# A nanobody against a RelE/StbE toxin

An arginine on one of the target's strands sat at the centre of this site, with three nanobody residues gathered around it. The target was a type II toxin-antitoxin mRNA interferase of the RelE/StbE family, from Caerostris. Every structure and binding effect here was predicted by a model, and none should be taken as an experimental result.

The target sequence: MAPLLEIRWERQKIAKQLRTYPPKIRRAFERSLDKIRRDPFQKPLKGHLKGLYSVRANRSYRIVYTYDKTSVVVRGIGDHKDVY

The starting nanobody: QVQLVESGGGLVQAGGSLRLACIASGRTFNILDMAWFRQAPGKEREFVAAINLIFGTEYYGESVKGRFTISRDNAKNTVYLQMNRLKPEDTAVYFCAARGWYYTTVITPDEYDFWGQGTQVTVSS

Predicted complex (target, then binder):
């Protein structure tokens, strides 16, 4: 039995940004949030970003966060606009 | 815990170019977003450009799109603002700012936690 981590937001504006996405994208973010609540060690970032983690919500969108024993703190969400 | 120091300001003729630099020191591994703002006498501080340090995505204020370029050099913890085709209305004090989070819909000064002291840019006609 592993405790579920609590999602917290570094700023409430980040949570508001998530609510502005179309429903399909919002559901992808919600699934990724559920994933990191259970297993927060996803992709550790490197270099000057060491100490941060990321997870994909889909091929274009990511969540960047830190975590401790009780919480995942979301530091940003966004799309990888280079897209093409 | 984070110090930001701007350099590269000065006097330049209209149509000319300048390159500003912002060097971050201290606990820089928690910085996710860096930006340039500017303030002319008697006006509110205006967003100029920002760069997301996770994705490298660049954001520009409408009045500088196509003329200014923000870039970074992570090896030196430095962000640059290349300013081309300068106009007298670009005259302002330019401030570097940083934060440990990011939000891309609206960028305002109150969203930044760390600030430099500013560097003066004066564009003569």
């Amino acid at each position: 039995m592993a405790p579920l981590l609590e999602i917290r937001w570094e700023r409430q504006k980040i949570a508001k940004q998530l609510r502005t996405y179309p429903p399909k994208i919002r559901r992808a973010f919600e699934r990724s949030l559920d994933k990191i609540r259970r297993d927060p060690f996803q992709k550790p970032l490197k270099g000057h970003l060491k100490g941060l983690y990321s997870v994909r919500a889909n091929r274009s969108y990511r969540i960047v966060y830190t975590y401790d024993k009780t919480s995942v703190v979301v530091r940003g969400i966004g799309d990888h606009k280079d897209v093409y | 815990q984070v110090q930001l120091v701007e350099s590269g300001g000065g006097l330049v003729q209209a149509g000319g170019s300048l390159r500003l630099a912002c060097i971050a020191s201290g606990r820089t591994f928690n910085i996710l977003d860096m930006a340039w703002f500017r303030q002319a006498p008697g006006k509110e501080r205006e967003f100029v450009a920002a760069i997301n340090l996770i994705f490298g995505t660049e954001y520009y204020g409408e009045s500088v799109k196509g003329r200014f370029t923000i870039s970074r050099d992570n090896a030196k913890n430095t962000v640059y603002l290349q300013m081309n085709r300068l106009k007298p209305e670009d005259t302002a004090v330019y401030f570097c700012a940083a934060r440990g989070w990011y939000y891309t819909t609206v960028i305002t000064p109150d969203e930044y936690d760390f600030w430099g002291q500013g560097t003066q840019v004066t564009v003569s006609s």

That arginine was Arg75, and we number sequentially along each chain, without an antibody scheme. The nanobody's CDR3 loop met its backbone and reached a target helix bearing Lys13 and Gln17, while CDR2 lay against the target's Leu49, Val64 and His80. Every swap was made in the nanobody, and each design was built on and compared with the best so far, the incumbent.

## The central strand and the target's tail

We begin with tryptophan in place of Tyr102, arginine in place of Thr104 and glutamate in place of Thr105. Predicted binding was far stronger, and this became the incumbent. Trp102 kept the backbone hydrogen bond to the target's Arg75, added a bond to Ile77's backbone, and extended to Val64 and Val83. Where threonine had only grazed the target's Gln17, Arg104 bonded to Gln17 and Thr20 and formed a salt bridge with Asp82. Glu105 just brushed the target's Tyr84. The larger side chains probably filled unused space, though the credit was shared.

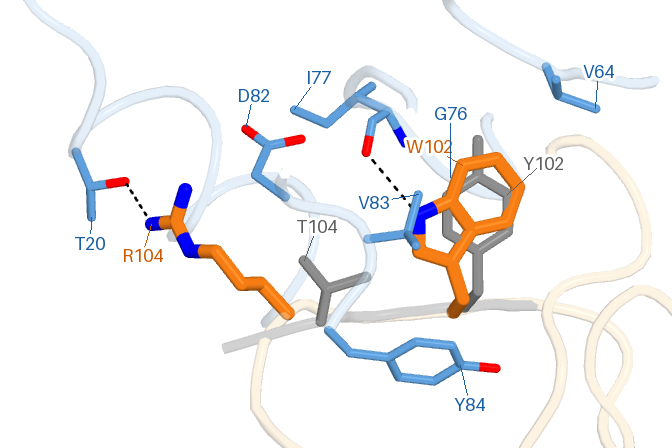
Tryptophan in place of Tyr102 and arginine in place of Thr104 near the target's Thr20, Val64, Ile77 and Asp82, with old side chains gray, new ones orange and target residues blue. Here and below, any dashes link polar atoms that lie close in one sampled model; the text goes by what most predictions agree on, which may be fewer bonds.

Next came glutamate in place of Asp33, valine in place of Ile54 and isoleucine in place of Thr57. The modelled interface deteriorated. Position 33 lost the target's Tyr84, and the shorter Val54 no longer reached Leu49. Ile57 touched the target's His80 but, lacking a hydroxyl, gave up threonine's bond to its backbone.

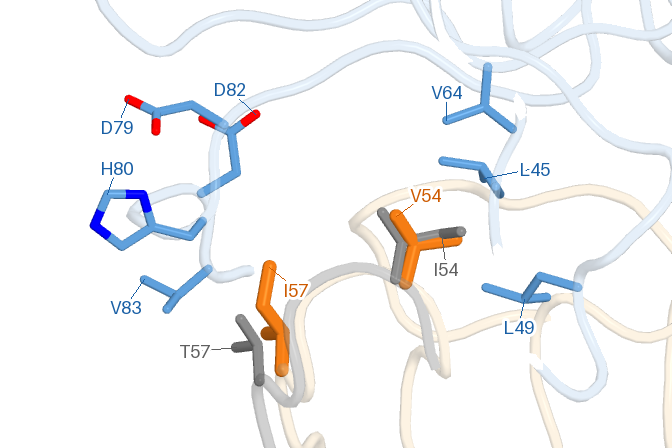
Isoleucine in place of Thr57 and valine in place of Ile54, with the target's Leu49, Val64 and His80.

With tyrosine in place of Trp102 and asparagine in place of Val106, the design came out far behind in the prediction. Tyr102 retained only the backbone bond to the target's Arg75. Neither residue at 106 made steady contact, so suspicion fell on the smaller ring, although it was not tested alone.

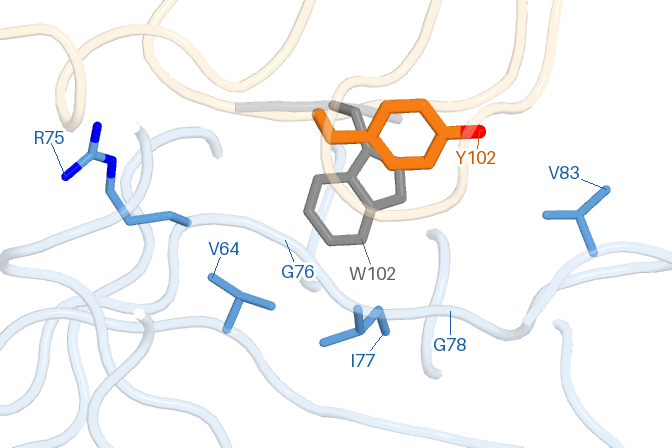
Tyrosine in place of Trp102, with the target's Val64, Arg75, Ile77 and Val83.

Arginine in place of Ile107 had a positive predicted effect and was carried forward. Both side chains rested against the target's Tyr84, so that contact did not explain the gain. It may have come from subtle repositioning: Trp101 picked up the target's Lys13, and Trp102 gained Arg62 and Gly78, though Asp33 let go of Tyr84.

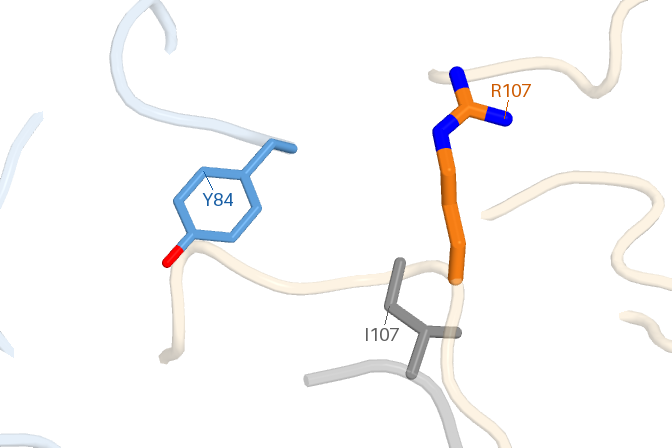
Arginine in place of Ile107, beside the target's Tyr84.

Phenylalanine in place of Asp113 left predicted binding far weaker. The aspartate had formed a salt bridge with the target's Arg11, and the uncharged ring found no steady partner. Trp101 also lost the target's Lys13 and Ile14, suggesting that the charge pair helped seat the loop against the helix.

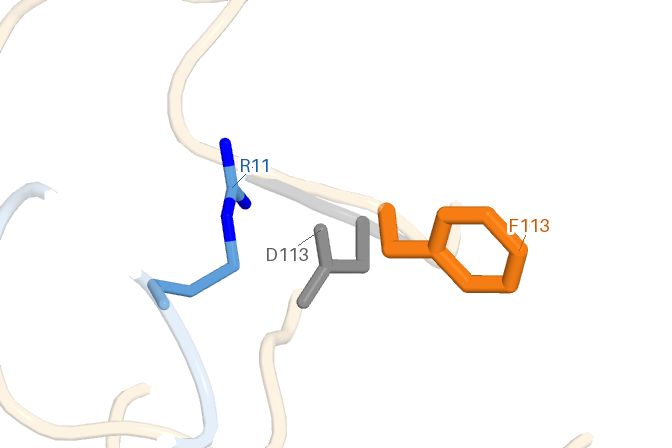
Phenylalanine in place of Asp113, with the target's Arg11.

## CDR2 and the loops around it

For glutamine in place of Asn52 and valine in place of Tyr59, predicted binding was improved, giving a new incumbent. Asn52 had lacked a steady contact, whereas glutamine, one carbon longer, reached the target's Val83. Val59 preserved tyrosine's contact with that same residue. Nearby, Leu53 gained the target's His48 and Phe55 gained Asp79. Neither swap could be credited separately.

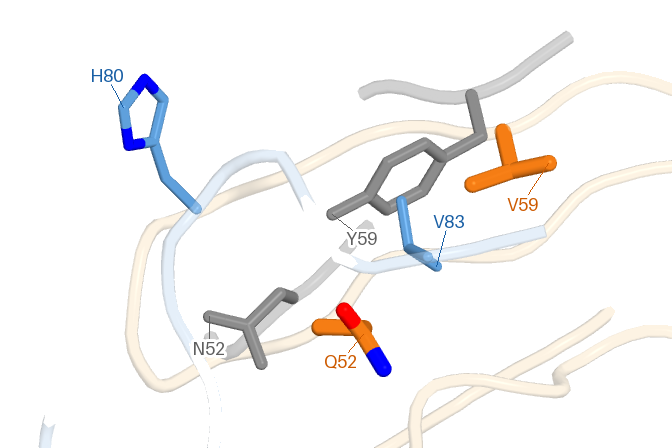
Glutamine in place of Asn52 and valine in place of Tyr59, near the target's His80 and Val83.

Then came phenylalanine in place of Leu32, methionine in place of Phe55 and aspartate in place of Gly100. The predicted effect was negative. Phe32 touched more of the target than leucine had, and Met55 traded the target's Asp79 for Arg62. Asp100, however, brought a negative charge close to the target's Glu10, a plausible source of repulsion, and Asn30 lost its bond to Arg75.

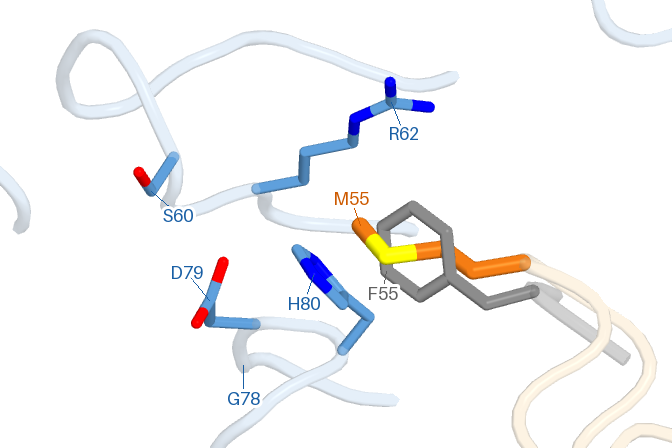
Methionine in place of Phe55, with the target's Arg62, Asp79 and His80.

Valine in place of Phe55, together with aspartate in place of Tyr103, sharply reduced predicted binding. The small valine kept the target's His80 but lost Asp79. Tyr103 had lain along the target's Lys13 and Gln17; aspartate formed a salt bridge with the lysine and left the glutamine. The new charge pair apparently could not repay the loss of two rings.

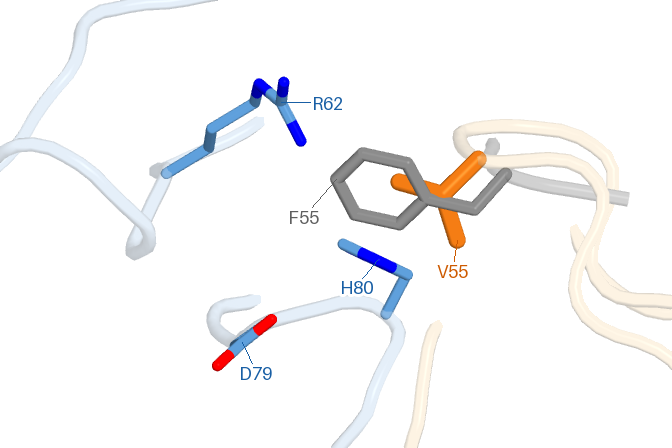
Valine in place of Phe55, with the target's Arg62, Asp79 and His80.

When tryptophan stood in place of Glu105, the modelled interface deteriorated badly. Glutamate had by now settled against the target's Tyr84, but tryptophan held no steady contact. Asn30 lost the target's Arg75 and Trp101 lost Lys13, so the bulky ring may have shifted the whole fit.

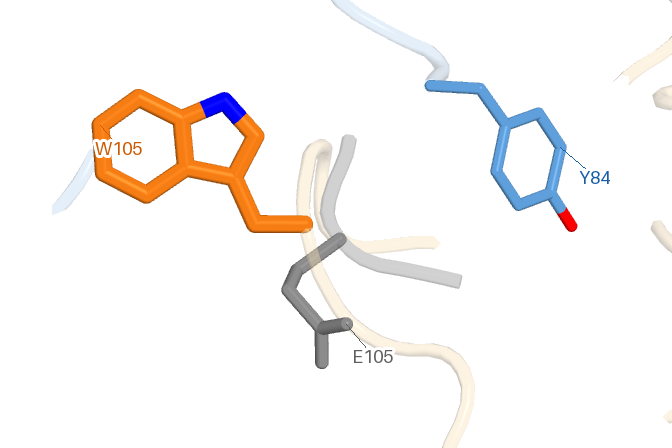
Tryptophan in place of Glu105, beside the target's Tyr84.

Another design carried arginine in place of Leu32, methionine in place of Leu53 and tryptophan in place of Phe55. It fell far behind in the prediction. Arg32 still touched the target's Leu52, Met53 made a backbone bond to His48, and Trp55 exchanged Asp79 for Arg62 and Gly78. Yet Asn30 and Gly100 both lost their bonds to the target's Arg75, perhaps because the charged Arg32 was a poor neighbour for it.

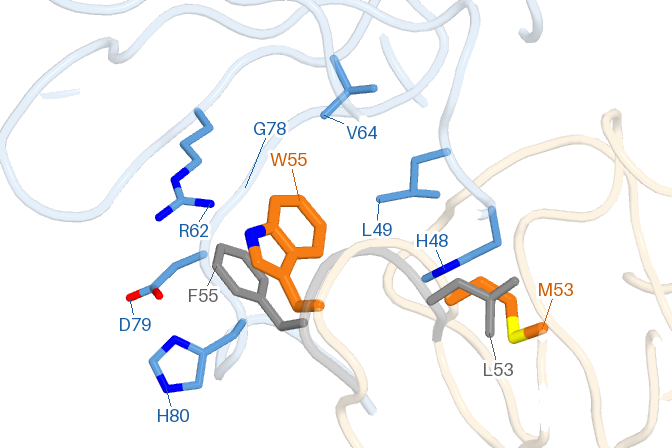
Tryptophan in place of Phe55 and methionine in place of Leu53, with the target's His48, Arg62 and His80.

## The helix face

On its own, aspartate in place of Tyr103 weakened predicted binding. Again it paired with the target's Lys13 and abandoned Gln17, suggesting that a broad ring suited this surface better than a salt bridge. The drop was smaller than with Val55 alongside, so that valine had probably carried its own cost.

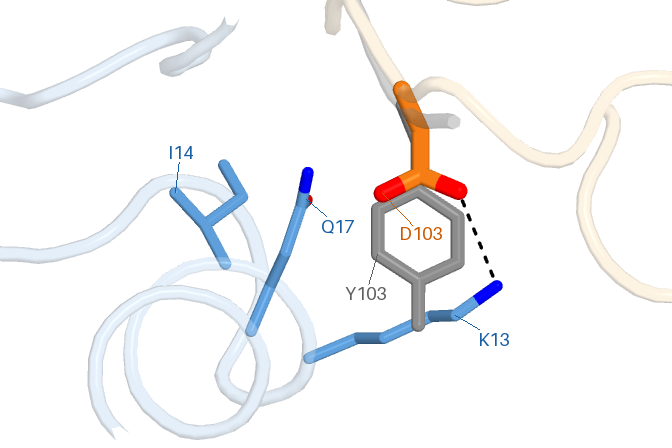
Aspartate in place of Tyr103, with the target's Lys13, Ile14 and Gln17.

With arginine in place of Tyr103 and proline in place of Arg104, the predicted effect was strongly negative. Arg103 did hydrogen-bond to the target's Gln17 and Lys13 backbone, but offered no ring. Pro104 preserved most of arginine's contacts while losing the bond to the target's Thr20. Either change could have mattered.

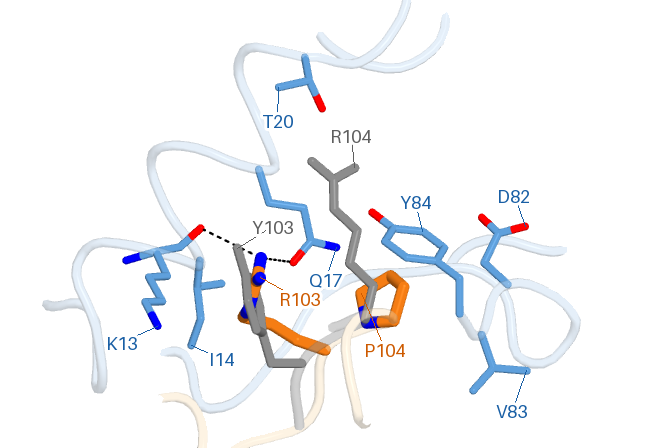
Arginine in place of Tyr103 and proline in place of Arg104, with the target's Lys13, Gln17, Thr20 and Tyr84.

Asparagine in place of Gln52, paired with arginine in place of Tyr103, also made predicted binding much weaker. The shorter Asn52 lost the target's Val83 and only skimmed Tyr84. This time Arg103 missed the target's Gln17 and put its positive charge near Lys13, where repulsion was likely.

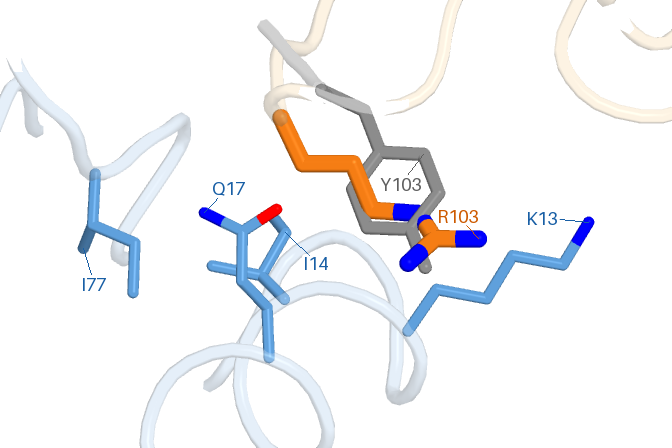
Arginine in place of Tyr103, with the target's Lys13, Ile14 and Gln17.

With valine in place of Ile54 and phenylalanine in place of Trp101, predicted binding was essentially unchanged, and the incumbent stayed. Val54 again lost the target's Leu49. Phe101 gave up the target's Lys13 but kept Glu10, Arg11 and Ile14, so a smaller ring seemed sufficient here.

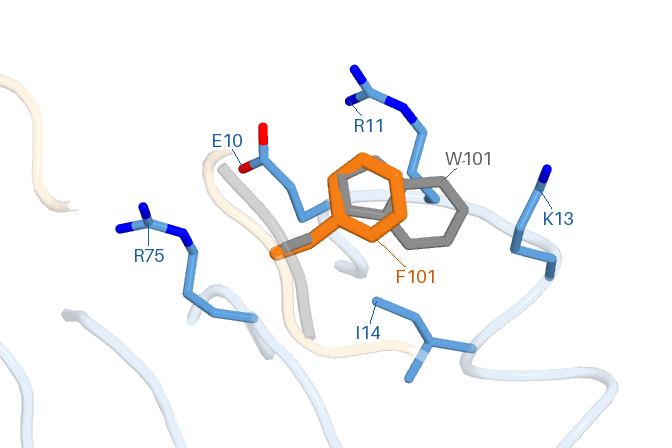
Phenylalanine in place of Trp101, with the target's Glu10, Arg11, Lys13 and Ile14.

## Across the three binding loops

Phenylalanine in place of Asn30 and isoleucine in place of Phe55 came out about level in the prediction and were not kept. Phe30 exchanged a backbone bond to the target's Arg75 for contact with Gly51, Leu52, Thr66 and Arg75, while Ile55 held both Asp79 and His80. The added packing may have offset the lost bonds to Arg75, which included Gly100's.

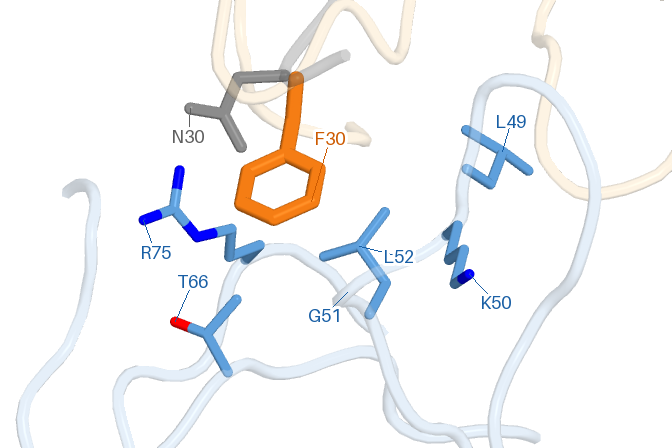
Phenylalanine in place of Asn30, with the target's Gly51, Leu52, Thr66 and Arg75.

Tryptophan in place of Phe55, now alone, made no appreciable difference to predicted binding, and phenylalanine remained. The larger ring added the target's Arg62 to Asp79 and His80 without benefit. That pointed to Arg32, Met53 or the combination as the trouble in the earlier design with Trp55.

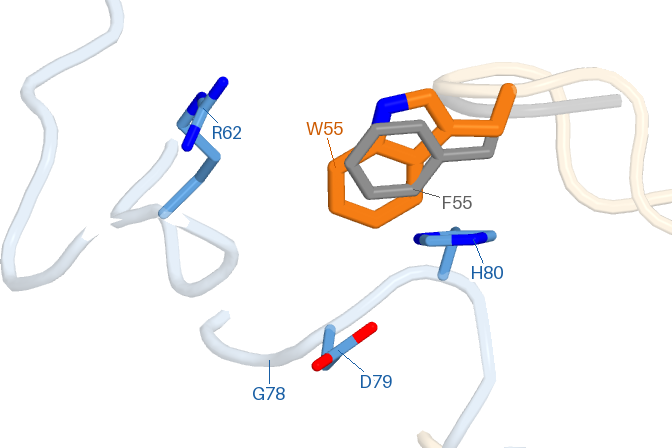
Tryptophan in place of Phe55, with the target's Arg62, Asp79 and His80.

The design with asparagine in place of Leu53 and glutamate in place of Tyr103 finished well behind in the prediction. Asn53 still met the target's His48, though with a more polar side chain. Glu103 touched the target's Lys13 without a salt bridge and lost Gln17, consistent with a preference for the ring.

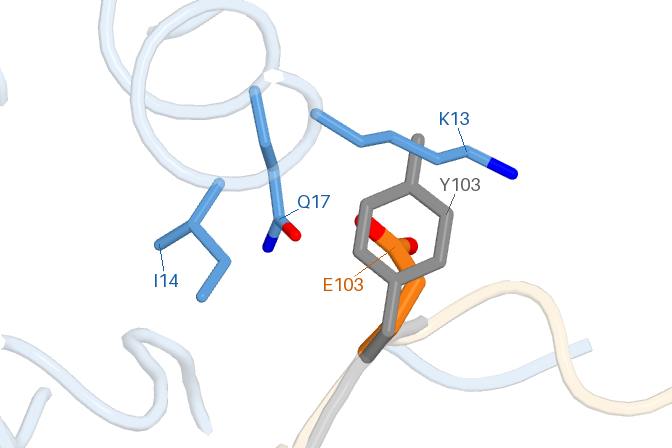
Glutamate in place of Tyr103, with the target's Lys13, Ile14 and Gln17.

Methionine in place of Asn30, aspartate in place of Trp101 and phenylalanine in place of Arg107 greatly reduced predicted binding. The model could not place this nanobody reliably, so no new contacts could be read. Replacing a ring with an acid near the target's Glu10 and Ile14 was one possible cause.

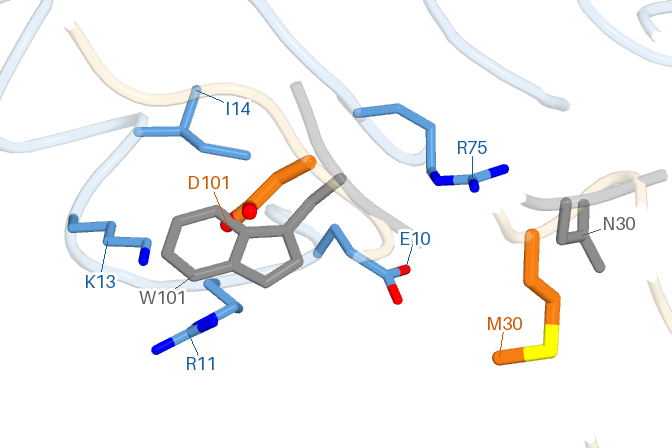
Aspartate in place of Trp101 and methionine in place of Asn30, with the target's Glu10, Ile14 and Arg75.

## What this target wants

The best design was the sixth, carrying Gln52, Val59, Trp102, Arg104, Glu105 and Arg107. It came out far ahead of the start in the prediction, with a confidently modelled interface.

Its sequence: QVQLVESGGGLVQAGGSLRLACIASGRTFNILDMAWFRQAPGKEREFVAAIQLIFGTEVYGESVKGRFTISRDNAKNTVYLQMNRLKPEDTAVYFCAARGWWYREVRTPDEYDFWGQGTQVTVSS

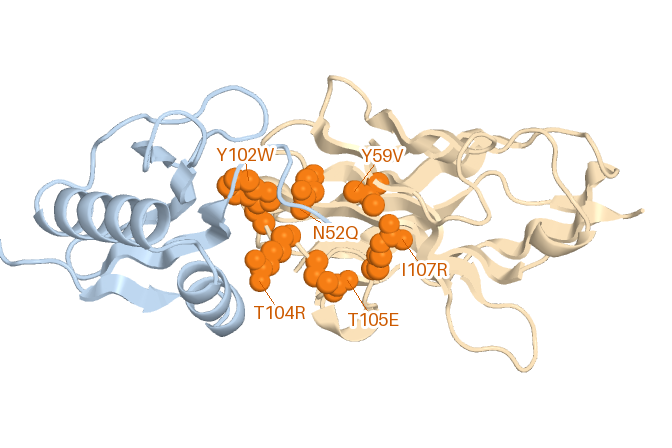
The whole final complex, target pale blue and nanobody pale orange, with side chains that differ from the start as orange spheres.

The predictions favored an interface carried mainly by CDR3: tryptophan at 102 over the target's Arg75 strand, aromatic rings at 101 and 103 against the helix, and aspartate at 113 opposite the target's Arg11. Around the target's tail, they favored arginine at 104 and 107, glutamate at 105 and glutamine at 52, although only Arg107 was introduced alone. Position 55 accepted phenylalanine, tryptophan or, alongside another swap, isoleucine.

The models argued against a charged residue at 103, tryptophan at 105 and removing the acid at 113. Less certainly, they disfavored acids at 100 or 101 near the target's Glu10, and a side chain as small as valine at 55.